# Mutational analysis of a minibinder against Pectinatus HPr

The target is an HPr family phosphocarrier protein from Pectinatus.

Target sequence: MITRRMTIENPLGLHAAYAARLAAFARKSGSSIFLRKKGKKLARAADMVAVLGMLVRAGDELEILVDGLDEIEDMQKFMELIISLDR

Starting binder sequence: SSALEEKIRDPDGLIDENGDVNYDVYIALLQYQAQGNIDVDIVEAMVDKAIESGNRDAIILALNIAGVGLFYATDEEDIEKLARFKERAERALA

The two are predicted to dock like this:
Amino acid sequence: MITRRMTIENPLGLHAAYAARLAAFARKSGSSIFLRKKGKKLARAADMVAVLGMLVRAGDELEILVDGLDEIEDMQKFMELIISLDR
Amino acid sequence: SSALEEKIRDPDGLIDENGDVNYDVYIALLQYQAQGNIDVDIVEAMVDKAIESGNRDAIILALNIAGVGLFYATDEEDIEKLARFKERAERALA
Repeated sequence: MITRRMTIENPLGLHAAYAARLAAFARKSGSSIFLRKKGKKLARAADMVAVLGMLVRAGDELEILVDGLDEIEDMQKFMELIISLDR
Repeated sequence: SSALEEKIRDPDGLIDENGDVNYDVYIALLQYQAQGNIDVDIVEAMVDKAIESGNRDAIILALNIAGVGLFYATDEEDIEKLARFKERAERALA
């Protein structure tokens, strides 16, 4: 299991369209992908409702946890997806 | 609670009498919609009230409610209405 951190810069945060695309990626991934905002419980990235319930806003640090045989590659792809959506 | 279940069907359930957002209603409504329970009239009322409040946090949450509704909706008229509500909320945030 590996952990990375990134700051969300989209003015709308992780809104529904972004959460849906992250969930789709996580559902197809061979790895388990989790998200956390500091001081909060883990949310499964594959669960769009749980992700939206995190209330991630612009400027929030997002913790990403990936656990699987291909966790390094899956983390890189997941972070690239977030960066592409975060614009 | 039974009060929360009533509020997810109440046009005024998301924003209380003080203009503050009820985050428990927000989460419960997202879960309710994810079960296929899409009420476009309630979503429209919540979007309109959020915009009228001028509360940016409320408008973002209303945008997410419309977005989840759009994701799970199957009726073409509902889809078109939800897309327009989403666009209205986005325009208000611009």

All structures and binding effects described here are model predictions, not experimental findings.

## 1. D57E+F71Y

The binder with D57E+F71Y is predicted to be comparable to the starting design, which remains the incumbent. On binder helix 4, the longer Glu57 preserves the salt bridge to target Arg57. Tyr71 still rests against target Ala20 and Met48 and adds a hydrogen bond to Arg27, without evident net benefit.

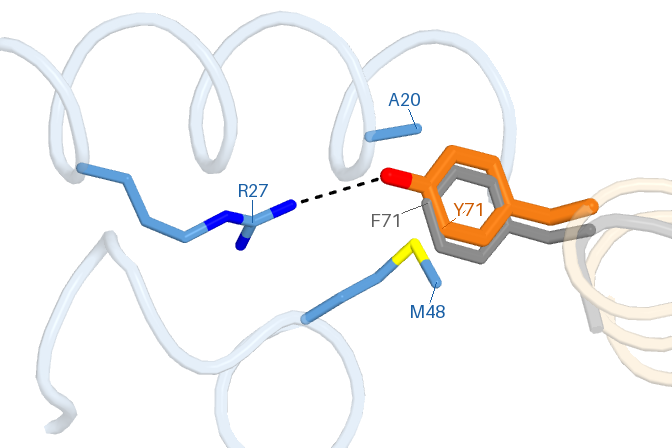
F71Y beside target Ala20, Arg27 and Met48, with the old side chain gray, the new one orange and target residues blue. These views use one predicted model apiece and draw its polar contacts as dashes; the text follows the consensus of the predictions, so the two can differ.

## 2. Q31E+L93M

Q31E+L93M brings no change in predicted binding. Position 31, on binder helix 2, only grazes target Val49 as either amide or acid. On helix 5, Met93 takes over the hydrophobic contact with target Leu12.

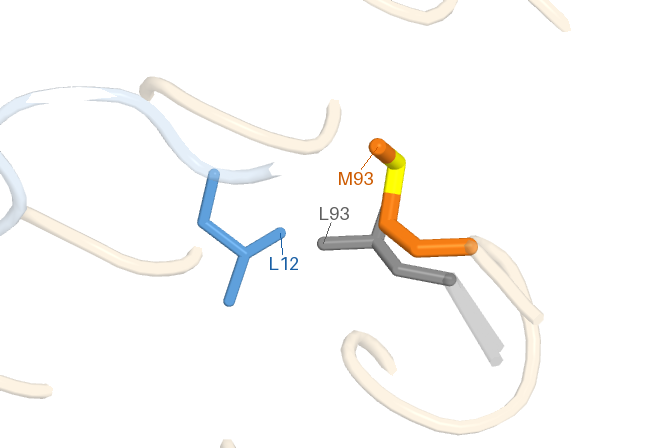
L93M beside target Leu12.

## 3. Y72F

Set against the incumbent, Y72F is indistinguishable in modelled binding. Without its hydroxyl, this helix 4 residue no longer holds contact with target Met48, and binder Leu93 also leaves target Leu12. Neither contact appears essential here.

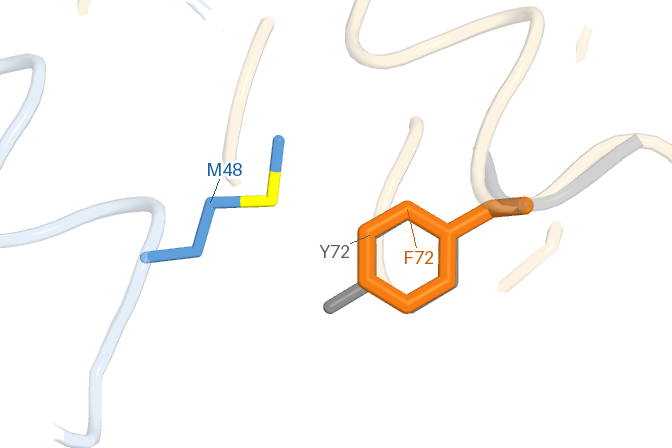
Y72F beside target Met48.

## 4. R56Q+D57E+K86Y

R56Q+D57E+K86Y merits attention because it improves predicted binding, and it becomes the incumbent. Binder Gln56 gives up a marginal contact with target Pro11, while Glu57 keeps the salt bridge. On helix 5, Tyr86 brushes target His15, Ala16 and Ala17, where lysine had no steady partner. Binder Leu63 gains contact with target His15 and Asn64 with Leu52, although Tyr72 leaves Met48. Removing two positive charges may suit a site bearing an arginine, but no single mutation can be credited.

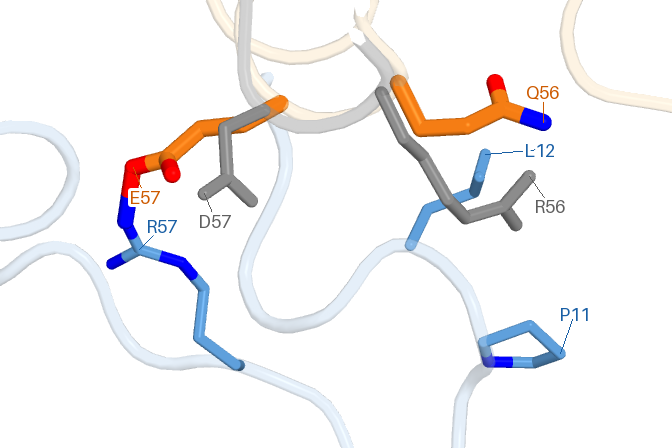
D57E and R56Q near target Pro11, Leu12 and Arg57.

## 5. A34L+N64H+Y86F

The A34L+N64H+Y86F variant appears, in the prediction, to bind far less strongly than the incumbent. It has no reliable pose, so only the former contacts can be interpreted. Binder Asn64 lies against target His15 and Leu52 and hydrogen-bonds to the Ala16 backbone, an arrangement that a bulkier imidazole may not reproduce. The larger Leu34 near target Val49, or the lost hydroxyl at binder position 86, could also contribute.

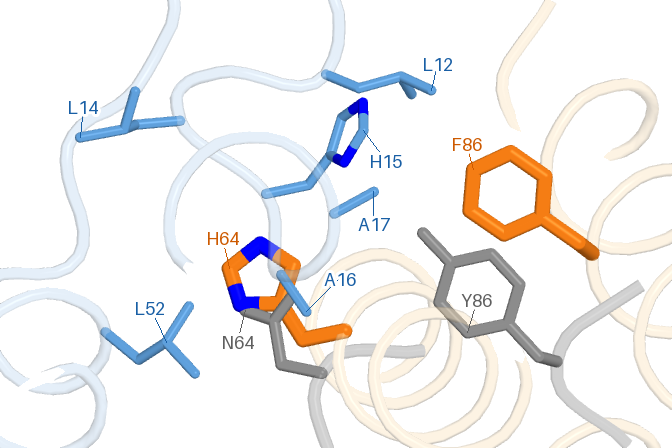
N64H and Y86F with target Leu12, Leu14, His15, Ala16, Ala17 and Leu52.

## 6. L93V

With L93V, the binder is predicted to match the incumbent, which stays. The shorter valine still reaches target Leu12, suggesting that this contact accepts hydrophobic side chains of several sizes.

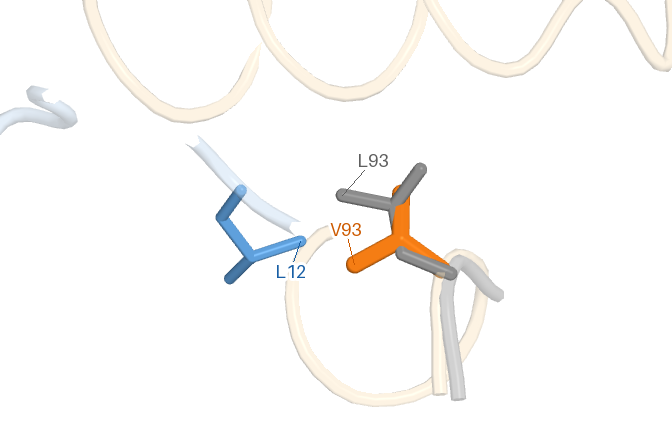
L93V beside target Leu12.

## 7. Y23D+Y72E

Y23D+Y72E is a large regression in predicted binding. The variant cannot be placed confidently on the target. In the incumbent, Tyr23 on helix 2 covers target Leu55, a nonpolar surface poorly suited to a short carboxylate. Binder Tyr72 only skims target Arg27, making position 23 the likelier cause, although the two are not separated.

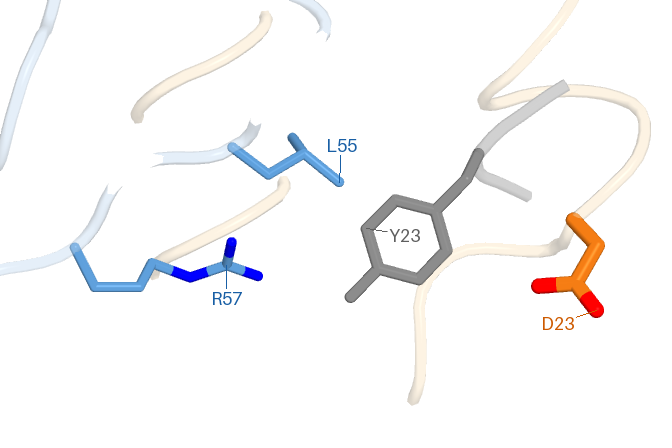
Y23D, laid onto the earlier design's pose, beside target Leu55 and Arg57.

## 8. L30E+F71L+Y72F

Compared with the incumbent, L30E+F71L+Y72F is far inferior in computed binding. No convincing complex emerges. Binder Leu30, on helix 2, sits against target Val49 and Leu52, where burying a glutamate would probably be costly. Y72F alone was neutral earlier, but replacing Phe71, which contacts target Arg27 and Met48, may also matter.

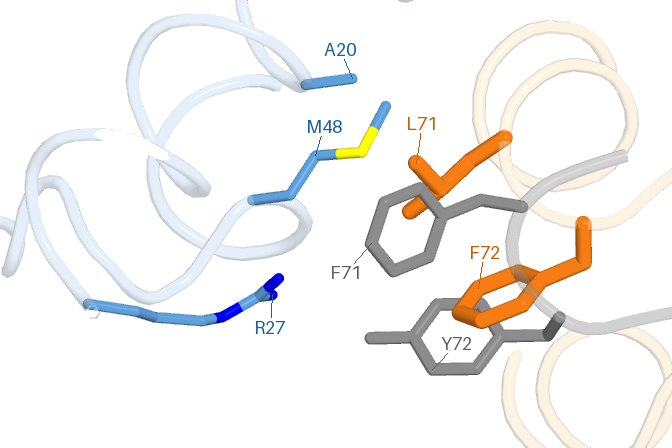
F71L and Y72F near target Ala20, Arg27 and Met48.

## 9. E57Y+V68L+Y86R

E57Y+V68L+Y86R merits attention because it severely impairs predicted binding. Binder Tyr57 lies against target Arg57 but cannot form the salt bridge, Arg86 finds no steady partner, and Leu63 loses target His15. On helix 4, Leu68 reaches target Leu52 as well as Met48, and binder Ile27 gains contact with Gly53. The added packing apparently fails to offset the losses.

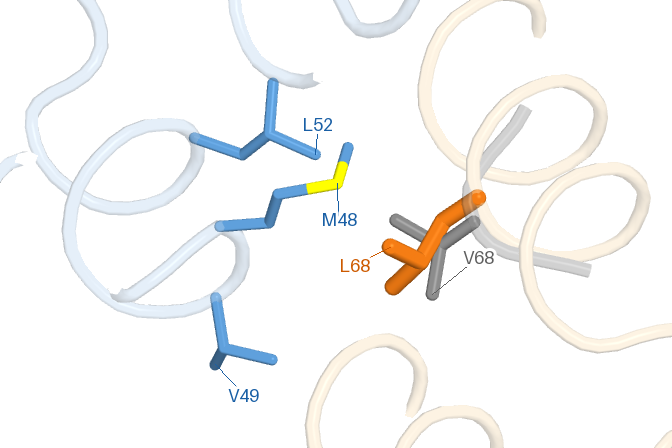
V68L beside target Met48, Val49 and Leu52.

## 10. A73S

The A73S variant appears, in the prediction, to bind more strongly than the incumbent, and it is carried forward. Neither side chain at this binder loop position makes steady contact with the target, so the contacts do not explain the gain.

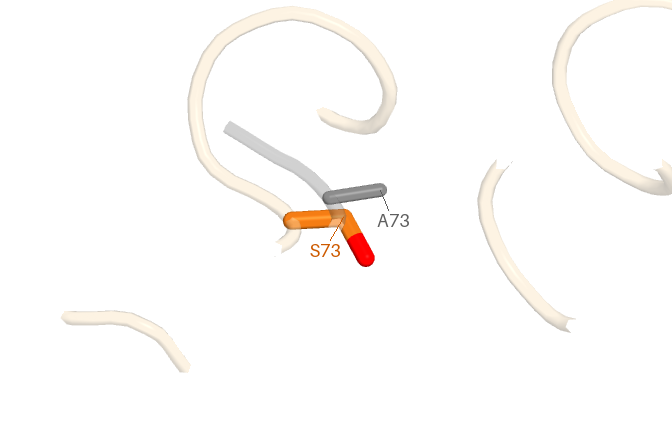
A73S, with no target residue close enough to be drawn.

## 11. Y23F+G67A

The binder with Y23F+G67A is predicted to be far weaker than the incumbent. Phe23 still covers target Leu55 but lacks the hydrogen bond that Tyr23 now makes to target Arg57. On helix 4, Gly67 lies near target Ala16 and Met48, whereas Ala67 grazes only Ala16, and binder Leu63 loses His15. The missing hydroxyl, a methyl group intruding into a close approach, or both may be responsible.

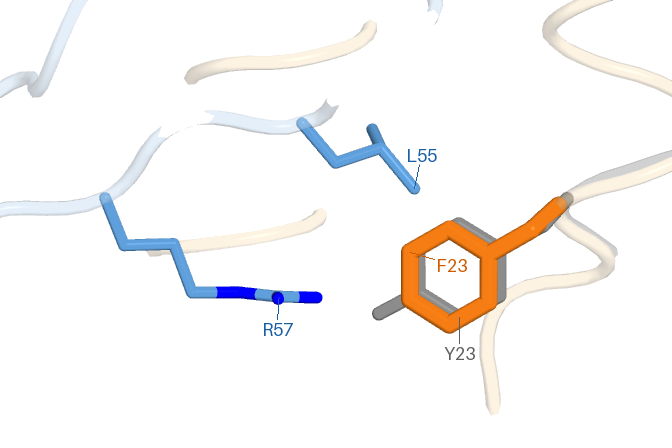
Y23F beside target Leu55 and Arg57.

## 12. Y26I+L30Y+E57K

Y26I+L30Y+E57K marks a steep decline in predicted binding. Its placement is uncertain, but each mutation alters an established contact. Isoleucine cannot reproduce the hydrogen bond from binder Tyr26, on helix 2, to the target Leu52 backbone. Tyr30 may crowd target Val49 and Leu52, and binder Lys57 would be expected to repel target Arg57.

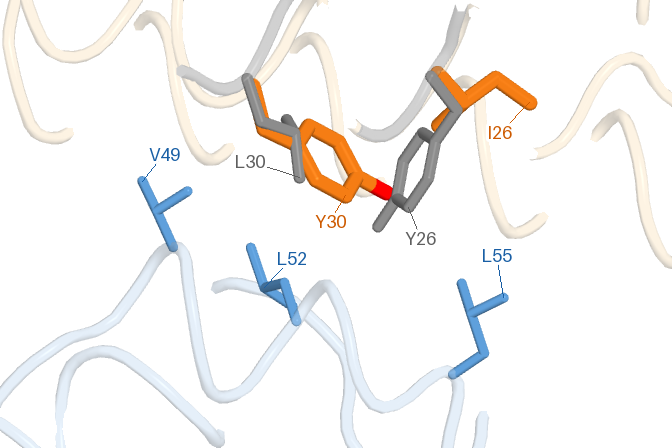
L30Y and Y26I near target Val49, Leu52 and Leu55.

## 13. E80A

Set against the incumbent, E80A is inferior in modelled binding. This helix 5 position has no steady target contact before or after mutation, leaving the decline unexplained by the interface.

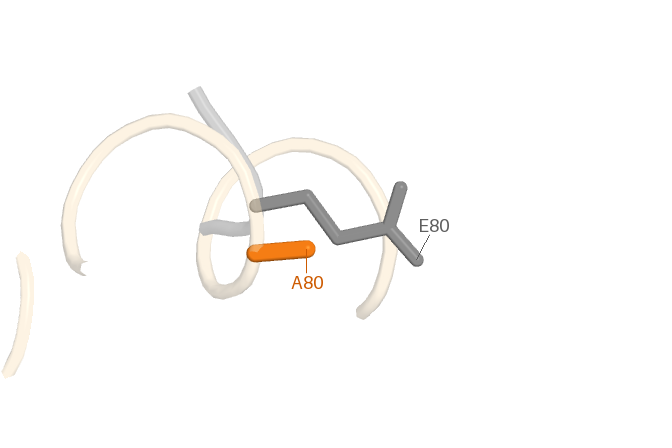
E80A, with no target residue within drawing range.

## 14. S2P

S2P merits attention because it leaves predicted binding about where it was, and the incumbent stands. The residue lies in the binder's N-terminal loop and has no steady target partner. Binder Asn64 gains packing against target Ala16, and Phe71 against Arg27, without evident advantage.

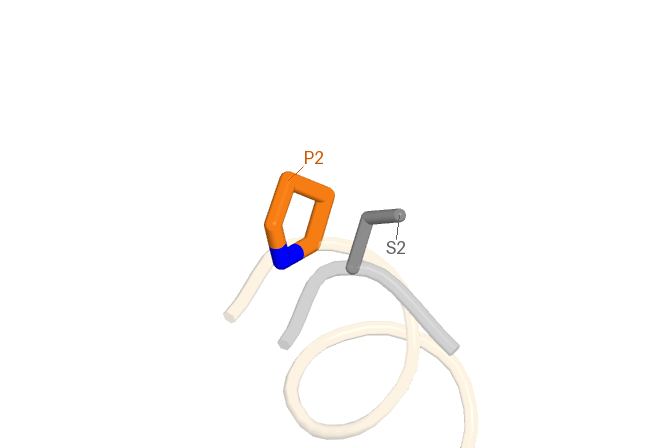
S2P, with no target residue near enough to show.

## 15. E57L

The E57L variant appears, in the prediction, to bind far less strongly than the incumbent. Binder Leu57 touches target Arg57 but offers no countercharge. Binder Ile60 also loses target Leu12, while Ile27 gains Gly53. This single mutation, together with the tyrosine and lysine variants, strongly suggests that position 57 needs an acid.

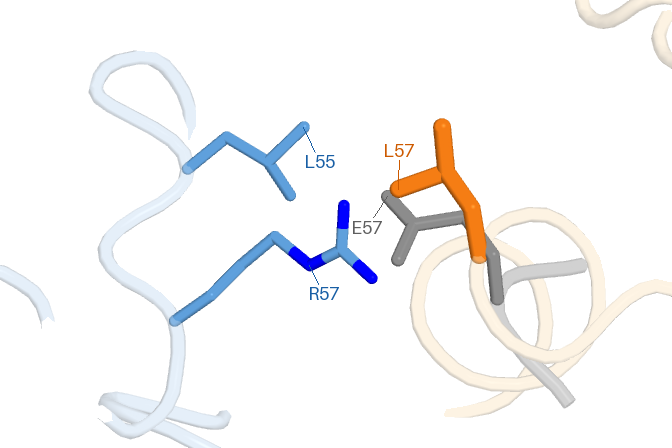
E57L beside target Leu55 and Arg57.

## 16. I27V+F71A

The binder with I27V+F71A is predicted to be stronger than the incumbent and replaces it. Val27, on helix 2, skims target Gly53 as isoleucine did. Ala71 retains contact with target Met48, and binder Asn64 gains packing against Ala16. Smaller side chains may let the helices seat better, although neither mutation is isolated. The ring at position 71 is evidently dispensable, which points toward L30E as the main liability in variant 8.

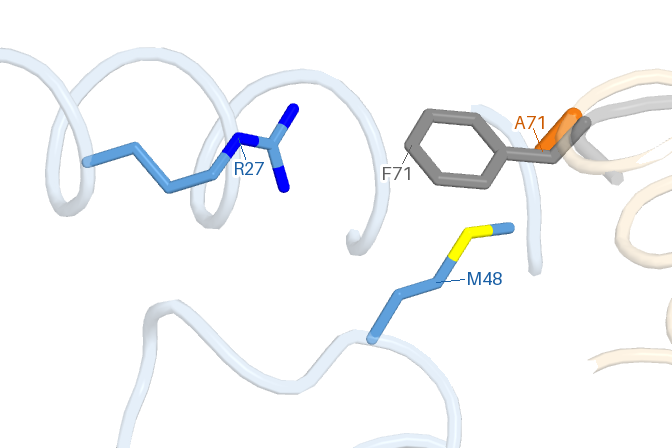
F71A beside target Arg27 and Met48.

## 17. Y26L+V27F+Y86A

Y26L+V27F+Y86A represents a large regression in predicted binding. Binder Leu26 loses the hydrogen bond to the target Leu52 backbone and only grazes Leu55. Ala86 forfeits the bond that Tyr86 now makes to the target Ala17 backbone. Binder Leu63 and Tyr72 also leave target His15 and Val49, respectively. New packing of Phe27 against target Gly53 and Leu55 apparently cannot compensate.

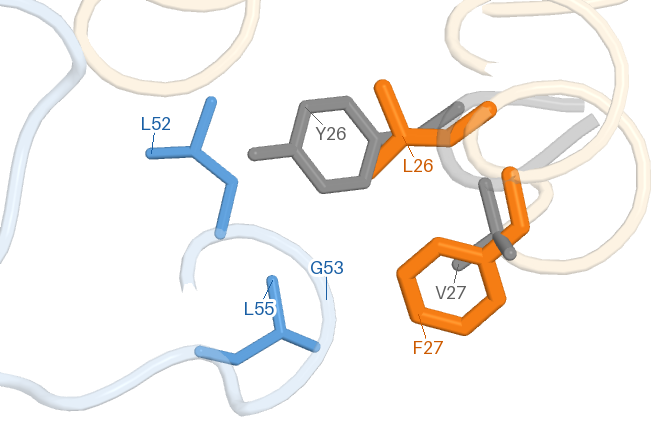
Y26L and V27F near target Leu52, Gly53 and Leu55.

## The final design and the preferences of the target

The best design overall is variant 16, which carries I27V+R56Q+D57E+F71A+A73S+K86Y. It has a confidently modelled interface and is predicted to bind far better than the starting design.

Final binder sequence: SSALEEKIRDPDGLIDENGDVNYDVYVALLQYQAQGNIDVDIVEAMVDKAIESGNQEAIILALNIAGVGLAYSTDEEDIEKLARFYERAERALA

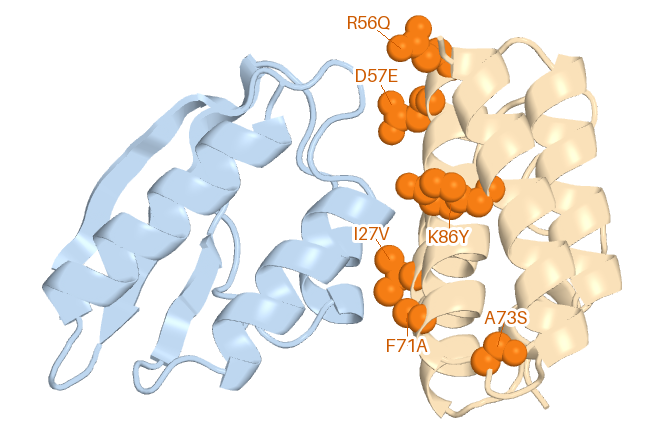
The final complex, with the target pale blue, the binder pale orange and side chains differing from the start as orange spheres.

The predictions favor a binder that combines hydrophobic packing with a few precise polar contacts. The clearest requirement is an acid at binder position 57, opposite target Arg57. They also favor keeping Asn64, Tyr26 and Tyr86, which hydrogen-bond to the target backbone at Ala16, Leu52 and Ala17, respectively, although these residues were replaced only alongside other mutations.

Around these anchors, binder Tyr23 and Tyr26 cover target Leu55, Leu30 meets Leu52, Val68 and Tyr72 meet Val49, Leu63 meets His15, and Ile60 and Leu93 meet Leu12. Position 93 tolerates leucine, methionine or valine. Small residues suit the approaches to target Gly53 and Met48, namely binder Val27, Gly67 and Ala71. Ser73 and Glu80 are also favored, for reasons the contacts do not reveal.

The predictions argue against placing acids on the target's hydrophobic patch, putting a neutral or positive residue at binder position 57, and trading hydrogen-bonding side chains for additional nonpolar bulk.